The target was L-2,4-diaminobutyric acid acetyltransferase from Actinomycetes.

Target sequence: MTHSADHPSTPDKTAGAASDLDFRPPTMEEGAAMWRIARDSGTLDLNTSYAYLIMARDFAATSRVAVAAGEPVGFVLGYQRPTAPERLFVWQIAVDESQRGRRIAARLLDALLADLPHVTTLETTITADNAASQRLFASFAERHGASHHVGPLLTEAHFPDSGHGAELLHEISELRSDT

Starting nanobody and first template, numbered sequentially along the chain: EVQLVESGGGLVQPGGSLRLSCAASGRPISGLPLAWYRQAPGKGRELVAGITRQGITKYADSVKGRFTISRDNAKNTLYLQMNSLRPEDTAVYYCVAFQPIRFGFGGFDEENVAYWGQGTLVTVSS

This is the structural model for those sequences.
Amino acid sequence: MTHSADHPSTPDKTAGAASDLDFRPPTMEEGAAMWRIARDSGTLDLNTSYAYLIMARDFAATSRVAVAAGEPVGFVLGYQRPTAPERLFVWQIAVDESQRGRRIAARLLDALLADLPHVTTLETTITADNAASQRLFASFAERHGASHHVGPLLTEAHFPDSGHGAELLHEISELRSDT
Amino acid sequence: EVQLVESGGGLVQPGGSLRLSCAASGRPISGLPLAWYRQAPGKGRELVAGITRQGITKYADSVKGRFTISRDNAKNTLYLQMNSLRPEDTAVYYCVAFQPIRFGFGGFDEENVAYWGQGTLVTVSS
Repeated sequence: MTHSADHPSTPDKTAGAASDLDFRPPTMEEGAAMWRIARDSGTLDLNTSYAYLIMARDFAATSRVAVAAGEPVGFVLGYQRPTAPERLFVWQIAVDESQRGRRIAARLLDALLADLPHVTTLETTITADNAASQRLFASFAERHGASHHVGPLLTEAHFPDSGHGAELLHEISELRSDT
Repeated sequence: EVQLVESGGGLVQPGGSLRLSCAASGRPISGLPLAWYRQAPGKGRELVAGITRQGITKYADSVKGRFTISRDNAKNTLYLQMNSLRPEDTAVYYCVAFQPIRFGFGGFDEENVAYWGQGTLVTVSS
């Protein structure tokens, strides 16, 4: 039994409002779309395509894609720390530039947390001069009534490549305390 | 640390052309996204054009079809070819470089700029 072939496959900007977004775990093959989103951003850090494919397969449960009209348009990659599984480490969030104004990065974080009831702490690292990322995670902490602590983790000396700033650990804890 | 030095600005008639250059030193530009920003008198800074590490370009609507951004990684130099110049293009033009980040849209937003050049003045006047 086949369905009608008349359904549009390409989102219209007016039809691409919030009601068209689906937030779900990635498939392994969607690692290719993650790579393309990061590459096409121009300024986001780009891992190897192999890394995105393996992370999409092996960390699907702790990662999400935002899908518009069947196409990934953003993602969050994360993992539960093996020795502290109540802690979710967020590795990367990327959103296609065409999707500005839809709060997709914030919505990806909220969707991910909602699907992981055992997680009580979110961790990430951010350089001190990255104000936009600091706002994203501070807003996340505020929306969830969580505690937000910032401390040292990775110094400049840890990095073998020159010019990499220190990465401060952001711990957002007590994520379930209002219940 | 990256140092950026612009050149090629000057006075030009409407409809004329200029080519801006930006010589970089301190590290290879091949690993950096680059852009041109401009600031007209009494105005804020605005993106003119950006170019990714892979050579993908983006342009402000006001300059599309008239300006071309390019990079020569072997010469550690960024260029802006400006054609069909208008009085509204009068501004100080800044070469900028970005460091990669892990969250958000990326893009060539001013808040993501890591290094600024000192600027070169372009005046379009009859």

The structures and binding effects described here, however plausible, were computed rather than measured.

## Round 1: positions 102 and 106

Together, p.Arg102Gly and p.Gly106Ile in CDR3 were predicted to weaken binding greatly. Binder Arg102 had formed a salt bridge with target Glu167, packed against Asp45 and hydrogen-bonded to Trp91 and Thr125, whereas binder Gly106 had only grazed the surface. The variant could not be placed reliably, but losing the long, charged side chain was a likely cost.

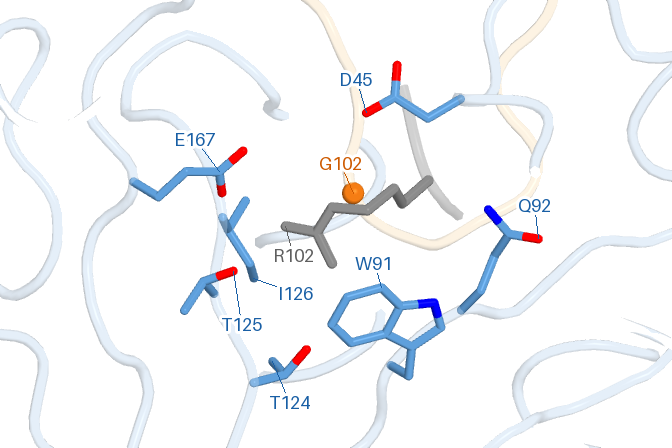
The p.Arg102Gly site, with the old side chain gray, the new residue orange and target residues, including Asp45, Thr125 and Glu167, blue. The close-ups each come from a single predicted structure, whose polar contacts are dashed; some don't hold up in repeat predictions, and the text doesn't count them.

## Round 2: positions 98 and 111

The CDR3 substitutions p.Phe98His and p.Glu111Tyr were expected to hurt. In the template, Phe98 rested on target Thr43, and binder Glu111 paired with target Arg135. Uncharged tyrosine could not preserve that salt bridge, although without a dependable model of the complex the cause remained uncertain.

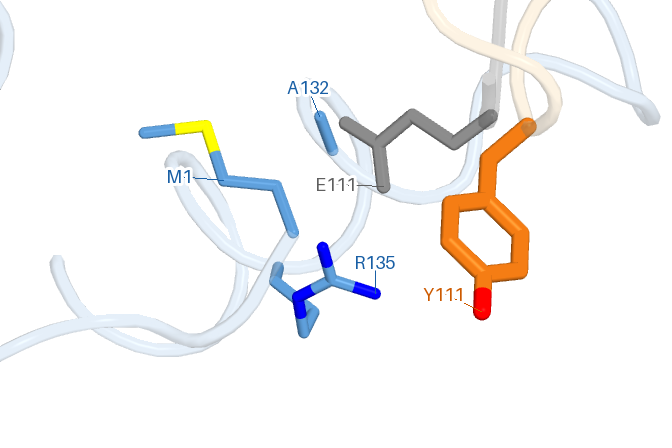
The p.Glu111Tyr substitution with target Ala132 and Arg135.

## Round 3: positions 100 and 102

Combining p.Pro100Tyr with p.Arg102Ala was predicted to be very harmful. Both original residues had lain against target Asp45, and the new binding geometry was unresolved. Alanine lacked the reach and charge to engage target Glu167, and removing proline may also have loosened the loop.

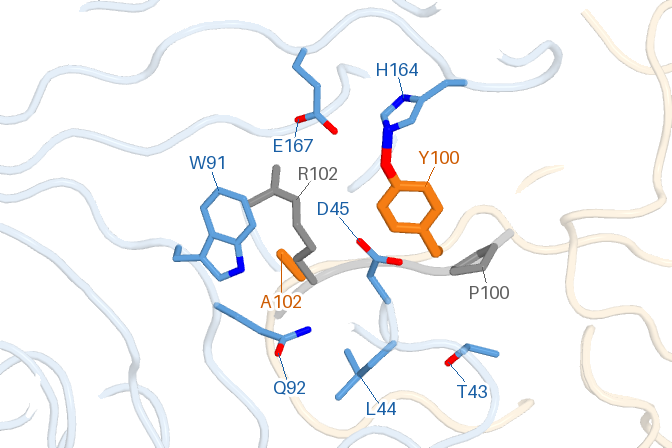
The p.Arg102Ala and p.Pro100Tyr substitutions with target Asp45, Trp91 and Glu167.

## Round 4: positions 99 and 102

The pair p.Gln99Ser and p.Arg102Thr was predicted to weaken binding, so the starting design remained the template. Binder Gln99 had merely brushed target Thr43, making the lost arginine the likelier cause. No trustworthy structure emerged to explain why this pair cost less than those with glycine or alanine.

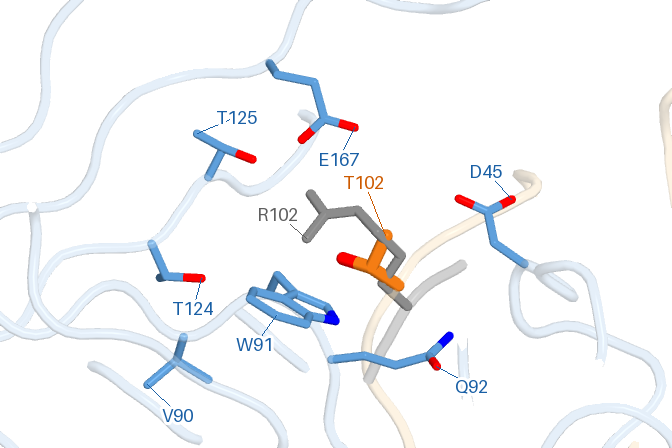
The p.Arg102Thr site among target Asp45, Thr125 and Glu167.

## Round 5: positions 101 and 108

Introducing p.Ile101Ser and p.Phe108Tyr into CDR3 was predicted to strengthen binding, and both entered the template. Binder Ser101 kept the backbone hydrogen bonds to target Thr43 and Asp45 while trading packing on Leu44 for a hydrogen bond to Asn130. Binder Tyr108 covered target Gly42 as well as Thr43, and binder Ile56 gained contact with target Arg39. A small polar residue plausibly suited position 101, but either substitution could have supplied the benefit.

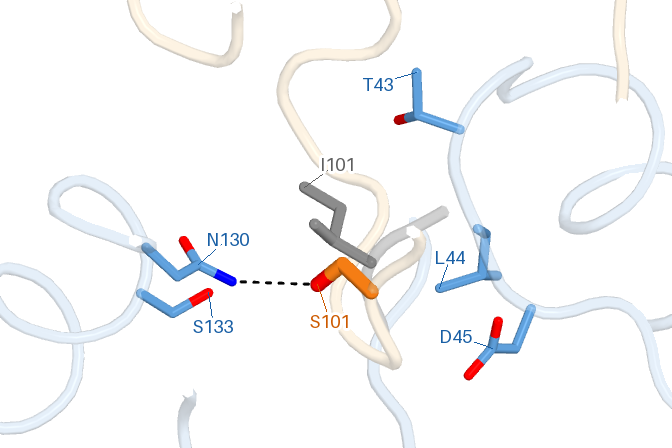
The p.Ile101Ser substitution beside target Leu44, Asn130 and Ser133.

## Round 6: positions 33 and 103

Pairing p.Pro33Ser in CDR1 with p.Phe103Met in CDR3 was expected to hurt. Binder Ser33 exchanged packing on target Thr43 for a hydrogen bond to the Gly42 backbone. Binder Met103 retained target Ile93, Ser133 and Phe137 as neighbors and added Val90 and Gln92. The rigid rings of proline and phenylalanine may have fitted better than their flexible replacements.

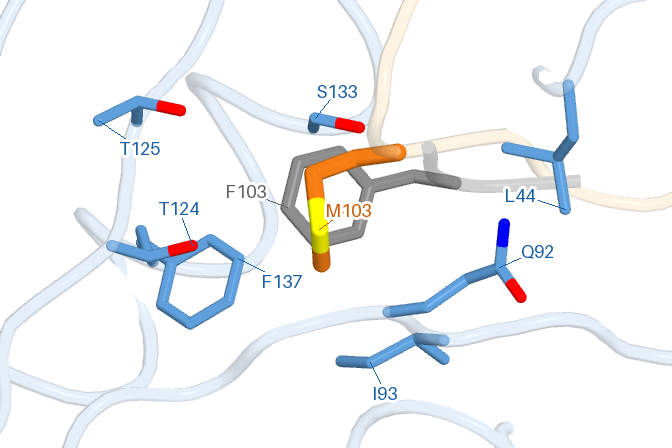
The p.Phe103Met site with target Gln92, Ile93, Ser133 and Phe137.

## Round 7: positions 101 and 108

The substitutions p.Ser101Arg and p.Tyr108Leu were predicted to be harmful. Binder Arg101 still hydrogen-bonded to target Asn130 and gained a salt bridge to Asp129, but binder Leu108 scarcely reached target Gly42 and Thr43. Lost ring packing, or the burden of accommodating arginine, may have outweighed the new charge pair.

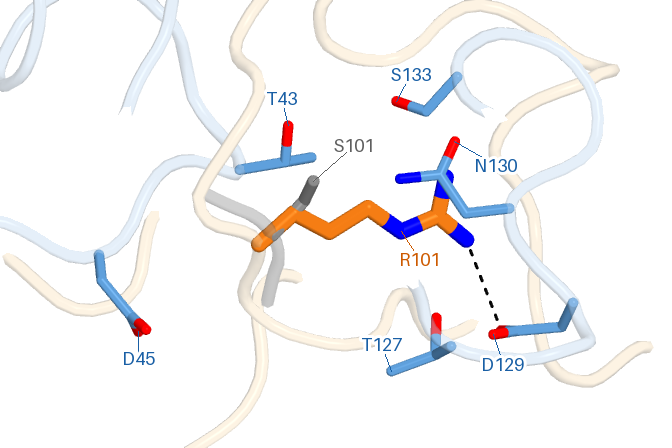
The p.Ser101Arg substitution near target Asp129 and Asn130.

## Round 8: positions 103 and 104

Made together, p.Phe103Ile and p.Gly104Met were predicted to weaken binding. Binder Ile103 occupied much the same pocket as phenylalanine and added hydrogen bonds from its backbone to target Asn130 and Ser133. Binder Met104 touched target Leu44 but lost glycine's backbone bond to target Val95, suggesting that a side chain here disturbed pairing with the target strand.

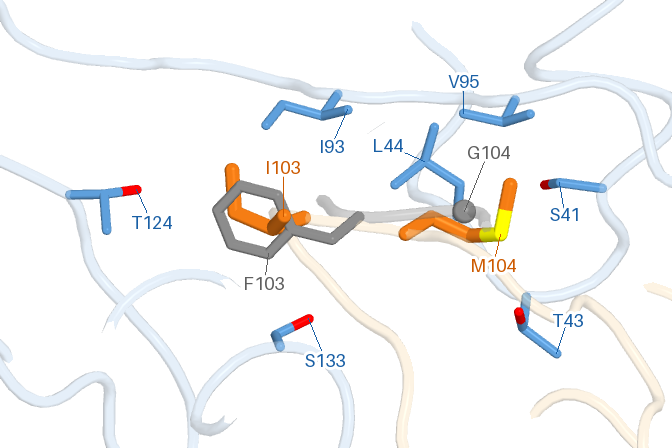
The p.Phe103Ile and p.Gly104Met substitutions with target Leu44, Ile93 and Val95.

## Round 9: positions 33 and 101

The combination of p.Pro33Ile and p.Ser101Gly was expected to hurt. Binder Ile33 still met target Thr43. Binder Gly101 preserved the backbone bonds but lost the hydrogen bond to target Asn130. That loss, or greater loop flexibility, probably mattered more than a new salt bridge between binder Arg53 and target Asp161.

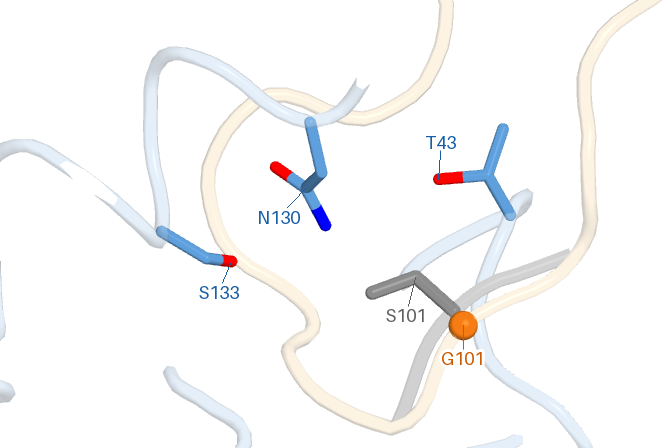
The p.Ser101Gly site with target Thr43, Asn130 and Ser133.

## Round 10: positions 108 and 112

In CDR3, p.Tyr108Asp and p.Asn112Ile were predicted to be harmless but of no clear benefit, and the template was retained. Binder residue 108 left target Gly42 and Thr43 for target Arg100, Gly101 and Arg103. Binder Asp109 switched its salt bridge from target Arg100 to Arg135, and binder Gly106 gained a backbone bond to target Val95. The new contacts apparently offset those lost, while binder residue 112 made no lasting contact in either form.

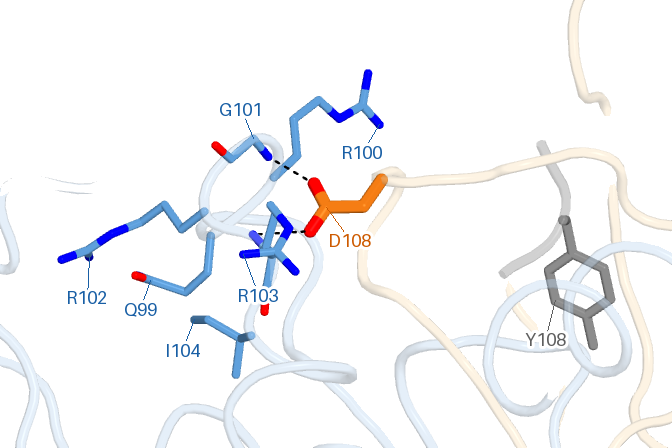
The p.Tyr108Asp site near target Arg100, Gly101 and Arg103, with the old binder overlaid on the new pose.

## Round 11: positions 98 and 107

Applying p.Phe98Leu with p.Gly107Asp was predicted to be harmful. Binder Leu98 stayed against target Thr43. Where binder Gly107 had bonded to that threonine through its backbone, aspartate hydrogen-bonded to target Ser41, Gly42 and Thr43. These richer contacts did not explain the result, though partly burying a charge may have been costly.

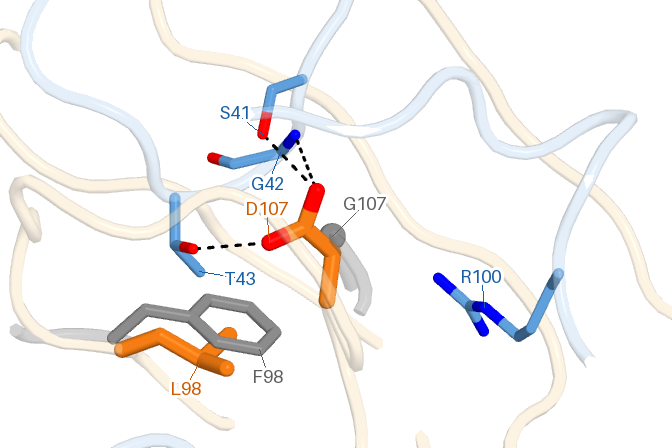
The p.Gly107Asp and p.Phe98Leu substitutions with target Ser41, Gly42 and Thr43.

## Round 12: positions 52 and 56

In CDR2, p.Thr52Ser and p.Ile56Tyr were predicted to strengthen binding greatly, and the variant became the template. Binder Ser52 lay against target Gly42, as threonine had. Binder Tyr56 spanned target Trp35 and Arg39, whereas isoleucine had reached only the arginine. Binder Tyr108 also gained a hydrogen bond to the target Gly42 backbone. Broader aromatic packing on the target helix was the likeliest explanation, although neither substitution was tested alone.

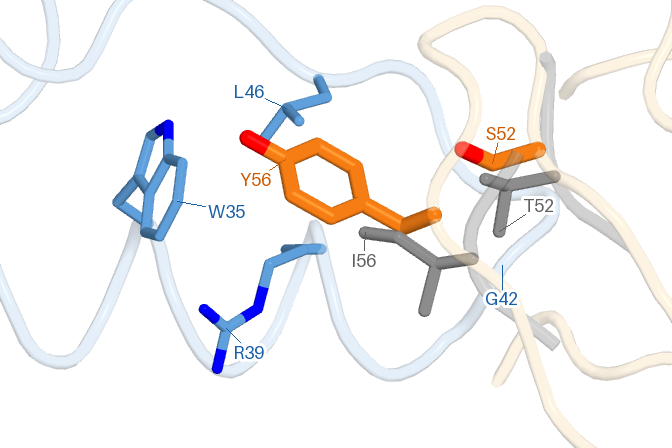
The p.Ile56Tyr and p.Thr52Ser substitutions beside target Trp35, Arg39 and Gly42.

## Round 13: positions 105 and 109

The CDR3 pair p.Phe105Ser and p.Asp109Gly was expected to help and was carried forward. Binder Ser105 kept contact with target Val95 and Arg100 but released Asp96 and Glu97, and binder residue 109 lost its salt bridge to target Arg100. Elsewhere, binder Gln99, Ser101 and Arg102 gained contacts with target Asp129, Ser133 and Gln92, respectively. Smaller residues may have let the loop settle more snugly.

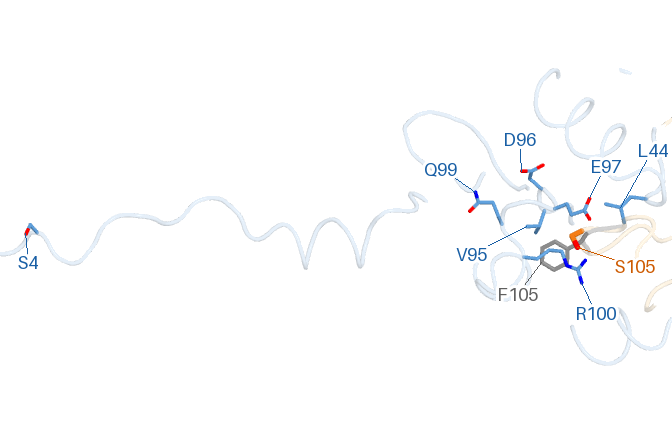
The p.Phe105Ser site with target Val95, Asp96, Glu97 and Arg100.

## Round 14: positions 32 and 105

Adding p.Leu32Tyr in CDR1 and p.Ser105Ile was predicted to leave binding about unchanged, and neither was kept. Binder residue 32 had no stable target contact before or after. Binder Ile105 regained target Glu97, while binder Arg102 lost its packing against target Gln92, so the extra bulk seemed to bring no net advantage.

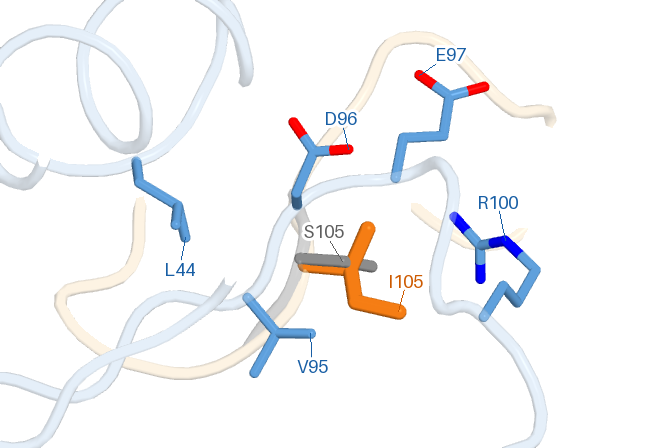
The p.Ser105Ile substitution near target Val95, Glu97 and Arg100.

## Round 15: positions 106 and 108

The substitutions p.Gly106Ala and p.Tyr108Phe were expected to hurt severely. Binder Phe108 kept the ring packing but lost the hydrogen bond to target Gly42, and binder Tyr56 exchanged target Trp35 for Asp40. Binder residue 106 made only glancing contact in either form. The missing hydroxyl may have mattered, or alanine may have disfavored a backbone conformation open to glycine.

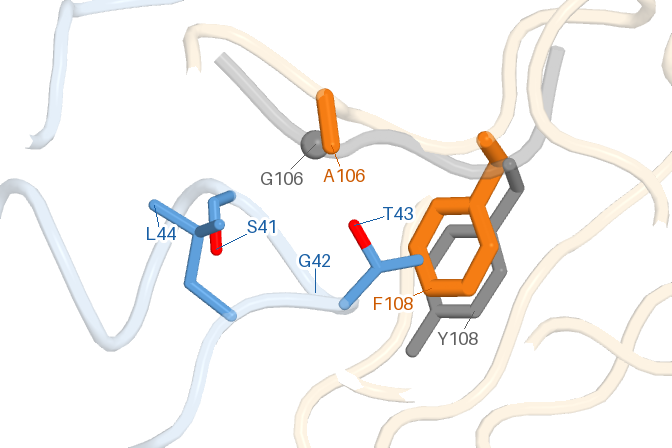
The p.Tyr108Phe and p.Gly106Ala substitutions with target Ser41, Gly42, Thr43 and Leu44.

## Round 16: positions 28 and 102

Combining p.Pro28Leu in CDR1 with p.Arg102Tyr was predicted to weaken binding sharply. Binder residue 28 remained at the fringe of the interface. Binder Tyr102 hydrogen-bonded to target His164 and Glu167 but lost the salt bridge and the bonds to Trp91 and Thr125. A large polar side chain apparently could not stand in for arginine's charged guanidinium group.

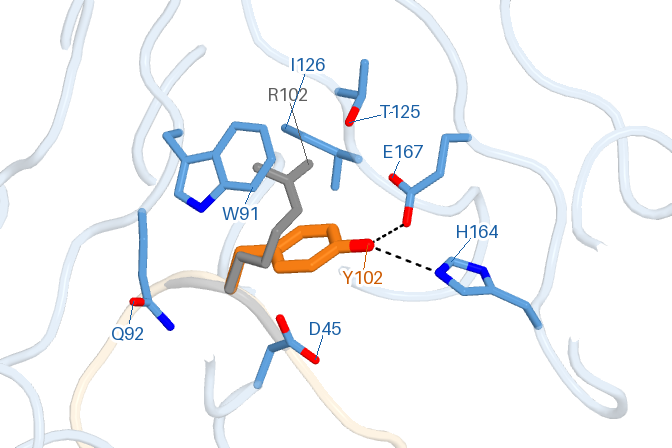
The p.Arg102Tyr site among target Trp91, Thr125, His164 and Glu167.

## What the predictions favored

The best design overall was the template from round 13, carrying p.Thr52Ser, p.Ile56Tyr, p.Ile101Ser, p.Phe105Ser, p.Phe108Tyr and p.Asp109Gly.

Final sequence: EVQLVESGGGLVQPGGSLRLSCAASGRPISGLPLAWYRQAPGKGRELVAGISRQGYTKYADSVKGRFTISRDNAKNTLYLQMNSLRPEDTAVYYCVAFQPSRFGSGGYGEENVAYWGQGTLVTVSS

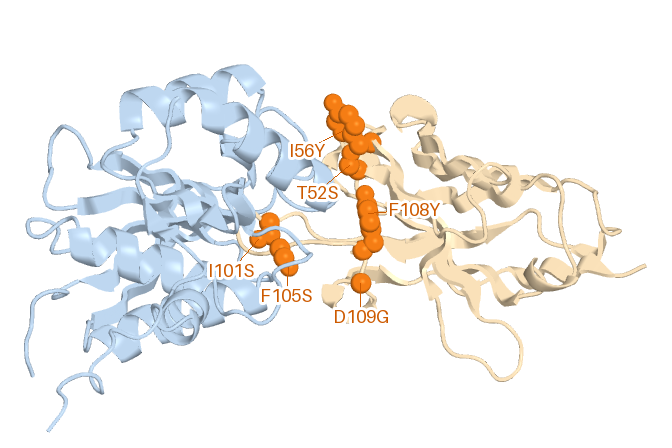
The final complex, with the target pale blue, the binder pale orange and side chains that differ from the start as orange spheres.

The predictions favored an interface centered on CDR3. Binder Arg102 supplied positive charge for target Glu167 and hydrogen bonds for Trp91 and Thr125. Binder Phe103 set a ring against target Ile93 and Phe137, and binder Gly104 paired with the backbone of target Ile93 and Val95. Around this core, the preferred binder had a small polar residue at 101 facing target Asn130, tyrosine at 56 against target Trp35 and Arg39, and tyrosine at 108 on target Gly42 and Thr43, although aspartate at 108 was tolerated with different contacts. Neither bulk at binder position 105 nor charge at 109 appeared necessary.

The predictions argued against replacing binder Arg102 or adding side chains to binder Gly104, Gly106 or Gly107, and extra contacts alone did not ensure stronger predicted binding. Because every substitution came with a partner, each of these preferences remained an inference.